# Fitting an antibody to a single-stranded DNA-binding protein

The surface this antibody covers is mainly a patch of β-strands and adjoining loops on a single-stranded DNA-binding protein from Chloroflexota. It mixes charged, polar and aromatic side chains.

Target sequence: MVSLNKLMLIGNVGTDPDMRYTPNGKAVTTFRLAVTRRFNGPDGEKQDDTEWFTAVTWNALAEQCSQWLTKGRRVFVEGRIKSNSWTGADGVTRFSNEIIASRVLFLDRGENQSNGGERQPVAAQASPDSQESSPSQGSEEDLPW

Starting antibody Fv: VH: QVQLQESGPGLVKPSETLSLTCTVSGFDIDFNYIHWVRQAPGKGLEWLGVIIYNGKTYYNTPFTSRLTISVDTSKNQFSLKLSSVTAADTAVYYCARDQQQYFSHWGQGTLVTVSS VL: EIVLTQSPDFQSVTPKEKVTITCRASQSVKNFLHWYQQKPDQSPKLLIKHASTLESGIPSRFSGSGSGTDFTLTINSLEAEDAATYYCQQGMLGKATFGQGTKLEIK

The predicted pose of the binder on its target:
Amino acid sequence: MVSLNKLMLIGNVGTDPDMRYTPNGKAVTTFRLAVTRRFNGPDGEKQDDTEWFTAVTWNALAEQCSQWLTKGRRVFVEGRIKSNSWTGADGVTRFSNEIIASRVLFLDRGENQSNGGERQPVAAQASPDSQESSPSQGSEEDLPW
Amino acid sequence: QVQLQESGPGLVKPSETLSLTCTVSGFDIDFNYIHWVRQAPGKGLEWLGVIIYNGKTYYNTPFTSRLTISVDTSKNQFSLKLSSVTAADTAVYYCARDQQQYFSHWGQGTLVTVSS
Amino acid sequence: EIVLTQSPDFQSVTPKEKVTITCRASQSVKNFLHWYQQKPDQSPKLLIKHASTLESGIPSRFSGSGSGTDFTLTINSLEAEDAATYYCQQGMLGKATFGQGTKLEIK
Repeated sequence: MVSLNKLMLIGNVGTDPDMRYTPNGKAVTTFRLAVTRRFNGPDGEKQDDTEWFTAVTWNALAEQCSQWLTKGRRVFVEGRIKSNSWTGADGVTRFSNEIIASRVLFLDRGENQSNGGERQPVAAQASPDSQESSPSQGSEEDLPW
Repeated sequence: QVQLQESGPGLVKPSETLSLTCTVSGFDIDFNYIHWVRQAPGKGLEWLGVIIYNGKTYYNTPFTSRLTISVDTSKNQFSLKLSSVTAADTAVYYCARDQQQYFSHWGQGTLVTVSS
Repeated sequence: EIVLTQSPDFQSVTPKEKVTITCRASQSVKNFLHWYQQKPDQSPKLLIKHASTLESGIPSRFSGSGSGTDFTLTINSLEAEDAATYYCQQGMLGKATFGQGTKLEIK
């Protein structure tokens, strides 16, 4: 049986990366990603449509993202989509669009790179361990994914 | 600038439900981990629980049956409810913002006394 | 559950002396251990994050060290304003626990 779940996004990092460890010692880093498109509205005015995703990165990719990402950076993210919704105590339905990342490219405009040359990697990729989590072989622990 | 402010009744009767709110500003409420921590008079800090960006909650084990943490995004508020309180629940209650597993910002705290 | 045990519970110290407070975790927390200072009637204040990184605005006489299960907060040349209670905290696994606290007083 063959299935495909692939999502590719370019956008801006909306939060500093949040790195944590699972009970079995795997690193996980999350960050918010704003993906914006511009279009003409009914009155001919240019309008922006921003979609927010939570990027989830594992193991070596998580460590690289934690080290190199900052709020405001522009990135390409490739992975699989996982959508969640839930309703809070206020009755408002909230959505969490998650991308379980396999690859992150830093589409650098360099503002935070004043330190005598670019030290960031050209690309960060998930290790095979991170992609092994995609088949859902083990249960996820108490952390957000 | 990040701010957190706890509020709620300072006095709660035994067996009733303690209800507090944490009003936040200066950060996106939908993208954060908010924790509740309490401190009984003269005692140490005790972690109660957390609500994370996707609405999941995690509670300290002794409180799993009595504690509810929730969020109201229309009011920029996080809520704590602790049911069936006793005098042992008398404490200063804090909310705190989690950044990379440490608490960089704390509210000022609010004292709740459980007394007849 | 990860239990944090601080030592000592209480210490009376002379100004300008070096003070060492330890925190032992029941299992490895890697470098995800943090230190706070709390003065009476105040909220805790972050001093050290990730075992050894000094928080912005904290005097350089404070330092932290350790990894895994054994951690140390050091105050080089204690000042009168450092009289407070100090807590270690771990946040590994998305849940937090605190040490029981160490109260420092000035002689």

Residues are numbered sequentially along each chain. Every structure and effect here is computed rather than measured, with outcomes reflecting how a structure prediction model rates the interface. Each round starts from the best design so far, the reference, and is compared with it.

## Round 1

What happens when heavy-chain N54E and G55H are combined with light-chain L93D?

The combination is predicted to be severely damaging. In the reference, heavy-chain Asn54 hydrogen-bonds through its backbone to target Trp86, which Gly55 grazes. Light-chain Leu93 shares a backbone hydrogen bond with target Tyr21 and rests against Pro23. The variant cannot be placed reliably, so its contacts offer no explanation.

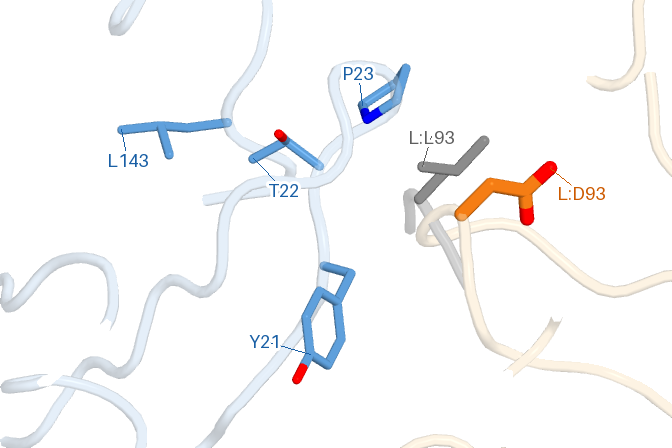
Light-chain L93D beside target Tyr21, Thr22 and Pro23, with the old side chain gray, the new one orange and the target residues blue. In every panel, a dashed line is a polar contact in that particular model; only those that persist from model to model count as bonds in the text.

## Round 2

How does light-chain K30Q fare by itself?

It is predicted to be damaging. The lysine lies against target Tyr21, whereas the glutamine variant has no dependable pose. Positive charge may be useful at this CDR-L1 position, though that is an inference.

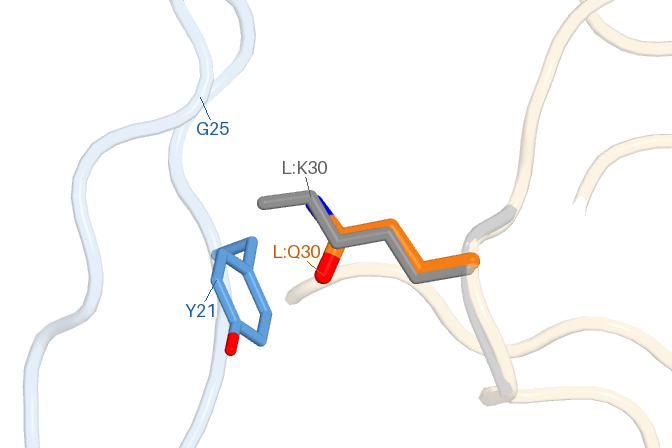
Light-chain K30Q near target Tyr21 and Gly25, with the variant laid onto the earlier pose.

## Round 3

What about light-chain F32R, which trades a CDR-L1 ring for a long, charged side chain?

This replacement is predicted to be strongly advantageous, and it enters the reference. Like phenylalanine, arginine lies against target Tyr21, but it also hydrogen-bonds to the backbone of target Met19. Its flat guanidinium group can both pack and donate hydrogen bonds, which probably explains the gain. Elsewhere, heavy-chain Phe31 gains contact with target Thr54, while heavy-chain Asn54 loses its bond to target Trp86.

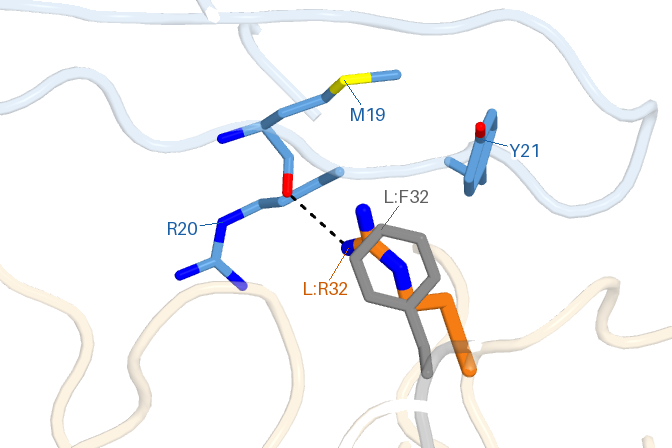
Light-chain F32R with target Met19, Arg20 and Tyr21.

## Round 4

Suppose heavy-chain F31D joins light-chain K30F and R32F: what follows?

Together they are predicted to be highly damaging. Heavy-chain Phe31, in CDR-H1, nestles among target Thr15, Thr30, Phe31, Arg32 and Thr54. Aspartate exchanges that broad packing for a salt bridge to target Arg32. Both new light-chain rings touch target Tyr21, but the Met19 bond is gone. Either loss could contribute.

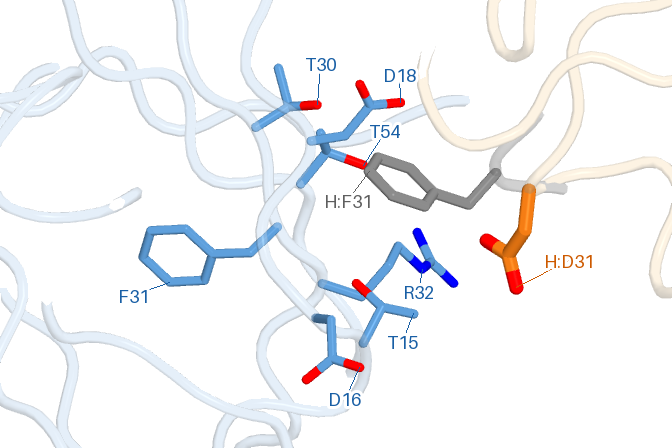
Heavy-chain F31D among target Thr15, Thr30, Phe31, Arg32 and Thr54.

## Round 5

Where do heavy-chain D30Y, F31N and Y58F lead, together with light-chain Q27F?

The prediction is severely damaging. Heavy-chain Tyr30 leans on target Arg32, and heavy-chain Phe58 extends its contact from target Leu143 to Asp142 and Pro144. Light-chain position 27 loses a faint touch on target Pro23. Heavy-chain Asn31 retains only target Thr15 from the ring's former partners, a plausible cause that this round cannot isolate.

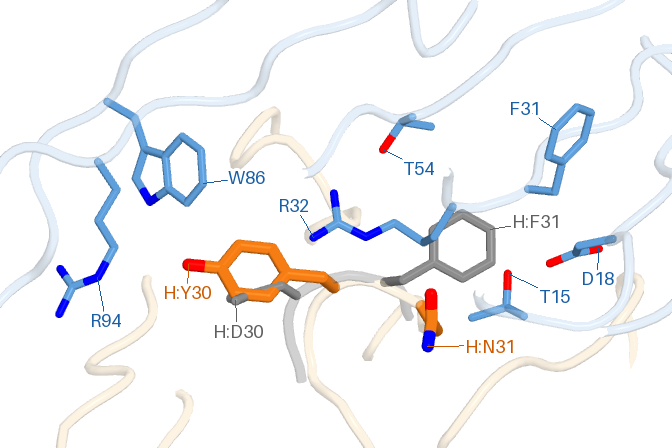
Heavy-chain F31N and D30Y near target Thr15, Phe31, Arg32 and Thr54.

## Round 6

How does the interface respond to heavy-chain F31R, G55N and Q101N?

These are predicted to be very damaging, and the antibody adopts a different pose. Heavy-chain Arg31 forms a salt bridge with target Glu98 and a hydrogen bond to Ser96, keeping Thr54 but leaving the rest of the ring's patch. Heavy-chain Asn55 finds no lasting partner, while Asn101 preserves a bond to the target Tyr21 backbone. The new polar contacts apparently cannot make up for what is disturbed.

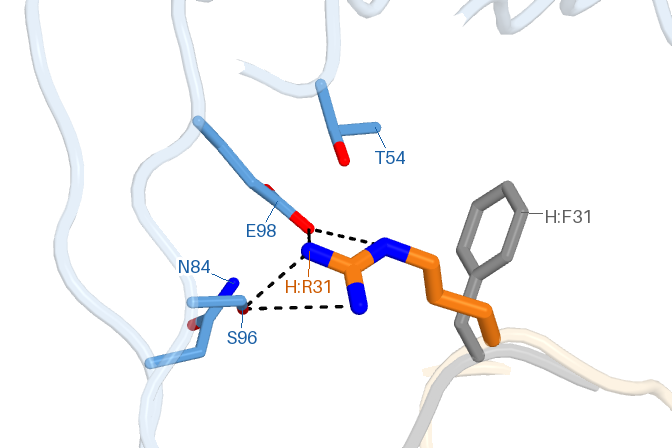
Heavy-chain F31R near target Thr54, Ser96 and Glu98, with the old binder laid onto the new pose.

## Round 7

What would you expect from heavy-chain N54K and Y58N with light-chain R32F?

The set is predicted to be strongly damaging. Heavy-chain Lys54 turns a hydrogen bond with target Glu98 into a salt bridge, and heavy-chain position 58 moves from target Leu143 to Pro144. Light-chain Phe32 touches target Met19 but cannot supply arginine's hydrogen bond. The pose also shifts, drawing heavy-chain Phe31 away from much of its patch. Those losses may outweigh the added charge pair.

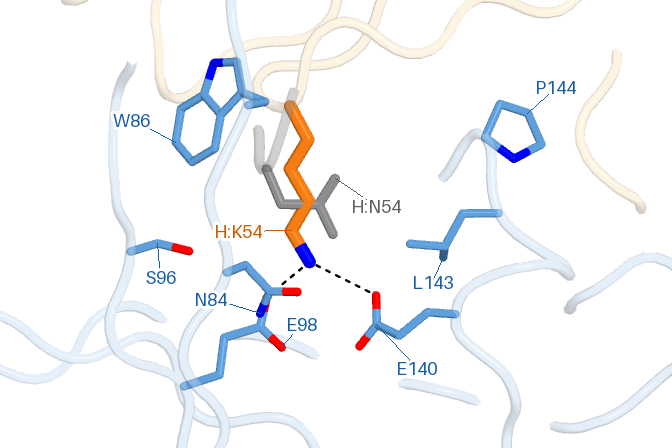
Heavy-chain N54K with target Asn84, Trp86 and Glu98.

## Round 8

What does heavy-chain K56A, in CDR-H2, do alone?

It is predicted to be damaging. The lysine has no persistent target contact, and alanine actually gains one with Pro144, so the local contacts do not explain the result. The effect may be indirect: heavy-chain Phe31 loses target Thr54, and heavy-chain Asn54 loses its bond to target Glu98.

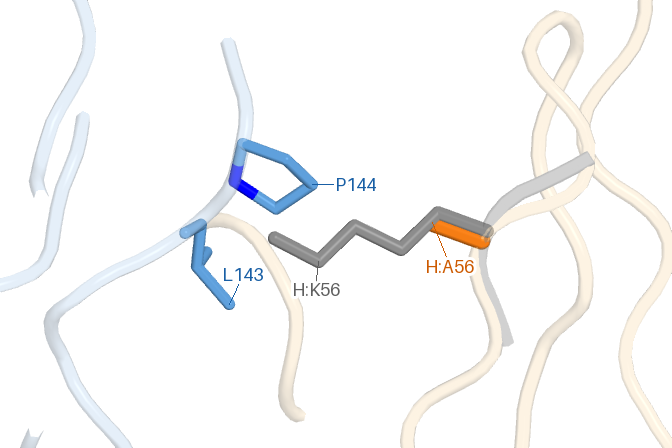
Heavy-chain K56A beside target Leu143 and Pro144.

## Round 9

What if heavy-chain Q99Y accompanies light-chain K30R and L93G?

The trio is predicted to be advantageous, and all three are carried forward. Where glutamine only skims the target, Tyr99 in CDR-H3 covers target Pro17 and Asp18 and hydrogen-bonds to the Pro17 backbone. Light-chain Arg30 stays against target Tyr21 and adds a bond to the Gly25 backbone. Light-chain Gly93 gives up leucine's packing but bonds backbone to backbone with target Tyr21. Engaging the target's main chain may be the shared benefit, though no single replacement can claim it.

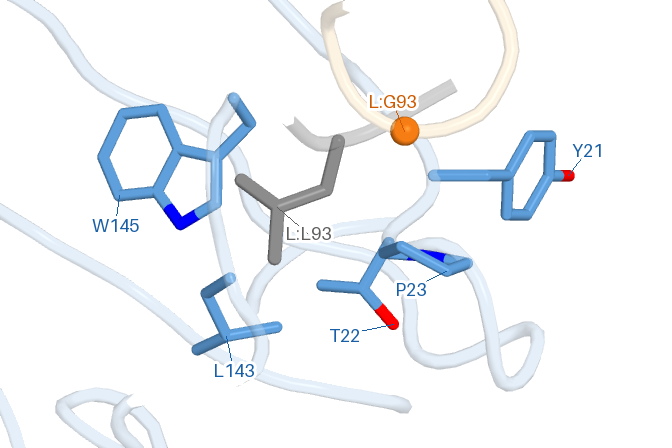
Light-chain L93G near target Tyr21, Thr22, Pro23, Leu143 and Trp145.

## Round 10

How do light-chain R30K, R32Y, G93L and G94S work out together?

They are predicted to be severely damaging. Light-chain positions 30, 32 and 93 lose their hydrogen bonds to the backbones of target Gly25, Met19 and Tyr21, respectively. Light-chain Ser94 gains a bond to the target Pro144 backbone, and heavy-chain Gln101 picks up Met19, but these seem poor compensation.

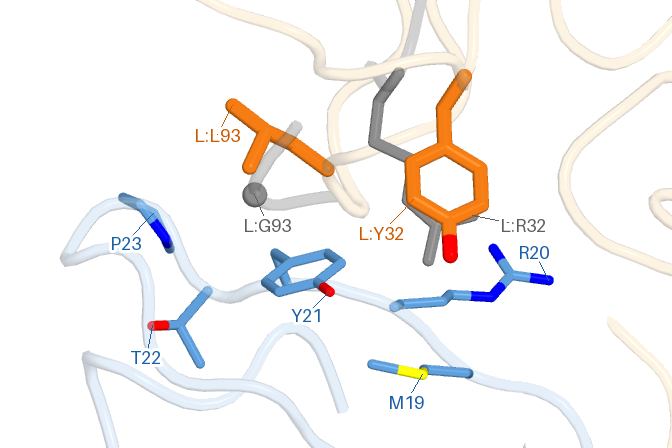
Light-chain R32Y and G93L along target Met19 through Pro23.

## Round 11

What comes of heavy-chain I34W and I52E with light-chain M92F and G94Q?

This group is predicted to be advantageous, and the reference takes all four. In CDR-L3, Phe92 extends methionine's contact with target Tyr21 to Pro23 and Gly25, and Gln94 also settles against Pro23. Fuller coverage of this turn could explain the gain. Neither heavy-chain position contacts the target consistently, before or after, but indirect effects are possible: heavy-chain Asp30 now pairs with target Arg32 in place of heavy-chain Asp28, and heavy-chain Asn32 bonds to target Asp18.

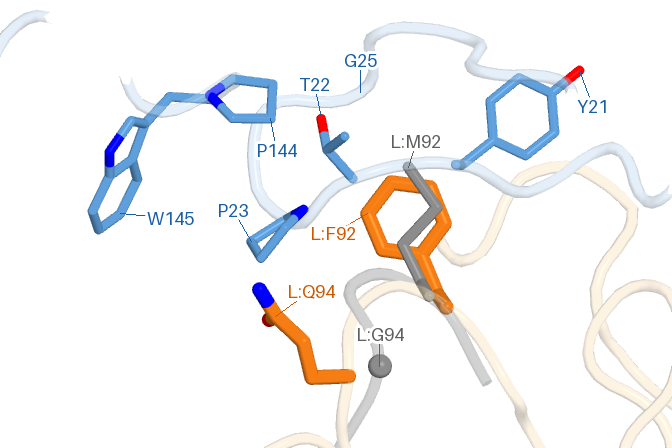
Light-chain M92F and G94Q around target Tyr21, Pro23 and Gly25.

## Round 12

What is the effect of heavy-chain Q101W in CDR-H3?

The replacement is predicted to be damaging. Both side chains lie against target Arg20, but only glutamine hydrogen-bonds to the Tyr21 backbone. The newly gained interactions of heavy-chain Asp30 and Asn32 also disappear, suggesting that the bulky ring unsettles the wider fit.

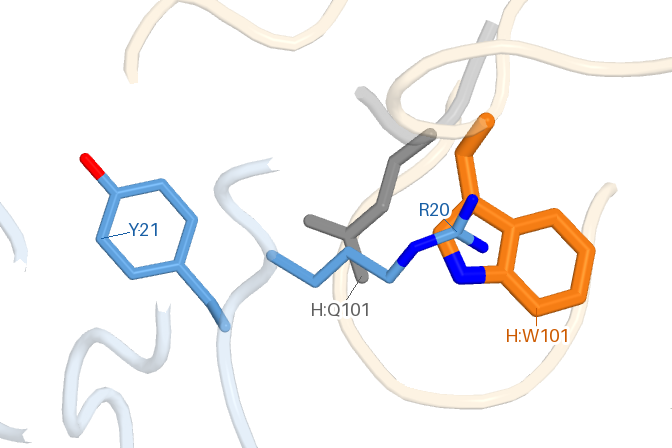
Heavy-chain Q101W beside target Arg20 and Tyr21.

## Round 13

And heavy-chain D30Q, Y53M and Y99N, with light-chain R30L?

These are predicted to be highly damaging. Heavy-chain Gln30 lacks the charge for the salt bridge with target Arg32. Heavy-chain Met53 loses tyrosine's packing against target Thr54 and its bond to Glu98, while heavy-chain Asn99 merely brushes target Asp18. Light-chain Leu30 keeps target Tyr21 but drops the Gly25 bond. With losses at every site, the blame cannot be divided.

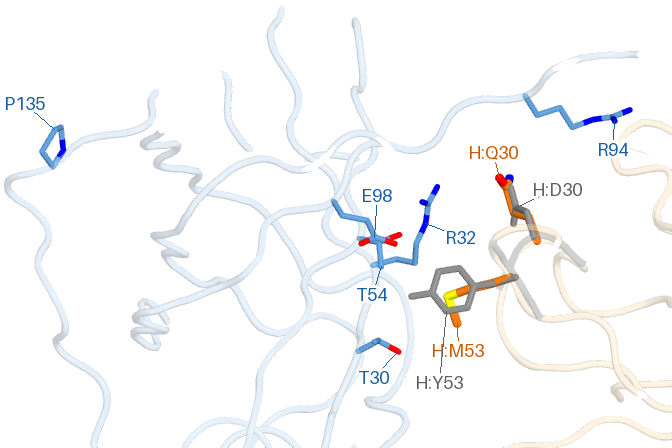
Heavy-chain Y53M and D30Q near target Arg32, Thr54 and Glu98.

## Round 14

How would you judge heavy-chain N32I and Y99R with light-chain N31Q?

The combination is predicted to be very damaging. Heavy-chain Ile32 cannot keep asparagine's hydrogen bond to target Asp18. Heavy-chain Arg99 forms a salt bridge with target Asp16 but surrenders the ring's packing across Asp16, Pro17 and Asp18. Light-chain position 31 has little contact to lose, so the heavy-chain replacements seem the likelier causes.

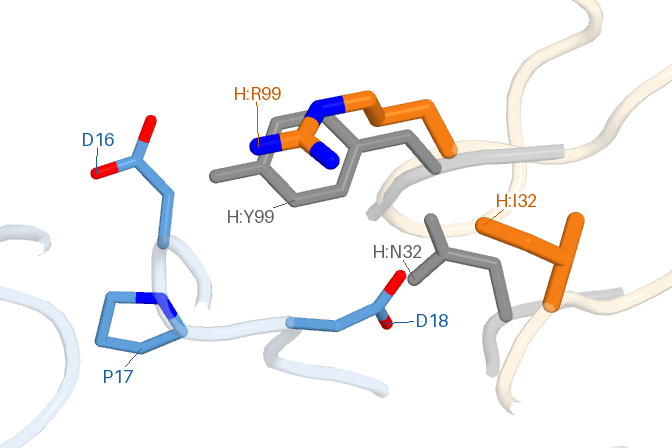
Heavy-chain Y99R and N32I with target Asp16, Pro17 and Asp18.

## Round 15

What happens when heavy-chain Y33F removes a hydroxyl from CDR-H1?

It is predicted to be tolerated, with essentially no change, and the reference keeps tyrosine. Either ring rests against target Arg20, so the hydroxyl appears dispensable, even though heavy-chain Tyr99 loses its packing against target Pro17.

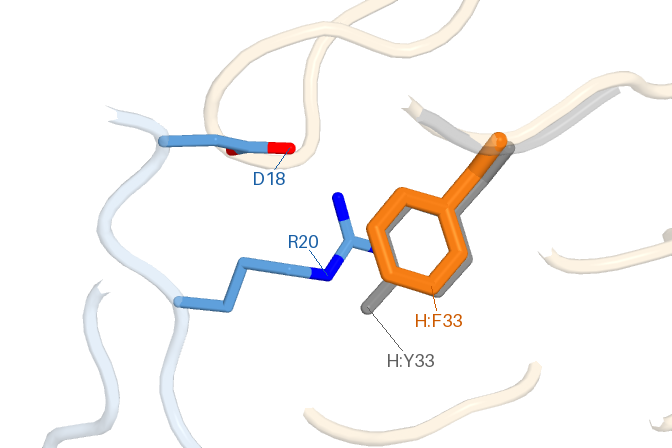
Heavy-chain Y33F near target Asp18 and Arg20.

## Round 16

What about the same exchange in CDR-H3, heavy-chain Y99F?

This too is predicted to be tolerated, coming out about level, and the reference stands. The hydrogen bond to the target Pro17 backbone vanishes, but the ring still covers Asp16, Pro17 and Asp18. Packing therefore seems to matter more here than that bond.

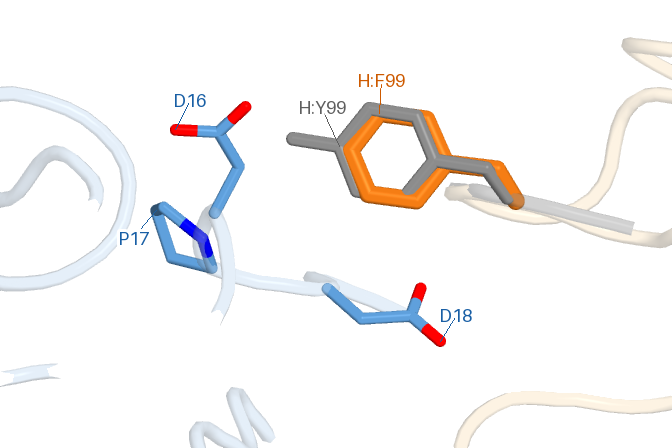
Heavy-chain Y99F against target Asp16, Pro17 and Asp18.

## What does this target want from a binder?

The best design is the reference from round 11, whose modelled interface is confident and rates far above the start. It carries heavy-chain I34W, I52E and Q99Y, and light-chain K30R, F32R, M92F, L93G and G94Q.

Its sequence: VH: QVQLQESGPGLVKPSETLSLTCTVSGFDIDFNYWHWVRQAPGKGLEWLGVIEYNGKTYYNTPFTSRLTISVDTSKNQFSLKLSSVTAADTAVYYCARDYQQYFSHWGQGTLVTVSS VL: EIVLTQSPDFQSVTPKEKVTITCRASQSVRNRLHWYQQKPDQSPKLLIKHASTLESGIPSRFSGSGSGTDFTLTINSLEAEDAATYYCQQGFGQKATFGQGTKLEIK

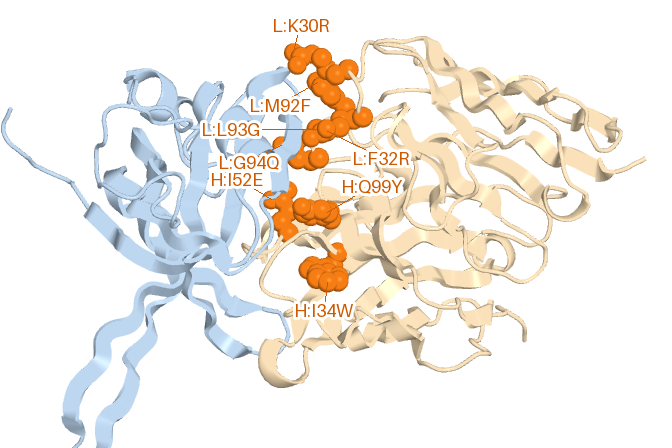
The whole final complex, with the target pale blue, the binder pale orange and the side chains that differ from the start as orange spheres.

From the light chain, the predictions favor hydrogen bonds to the target backbone between Met19 and Gly25, together with packing around Tyr21 and Pro23. Light-chain Arg32 has the clearest support, having helped on its own. Light-chain Arg30, Phe92, Gly93 and Gln94 fit the same picture but arrive only in groups.

From the heavy chain, they favor rings: Phe31 on the patch around target Arg32, Tyr53 by target Thr54 and Glu98, and either tyrosine or phenylalanine at positions 33 and 99. Polar heavy-chain residues complete the fit, with Asp30, Asn32 and Gln101 engaging target Arg32, Asp18 and the Tyr21 backbone, respectively.

The predictions argue against trading broad ring contacts for a salt bridge, although that evidence comes from combined replacements. They also disfavor tryptophan at heavy-chain 101, neutral glutamine at light-chain 30, and alanine in place of heavy-chain Lys56, a residue that appears to matter even without a lasting contact of its own.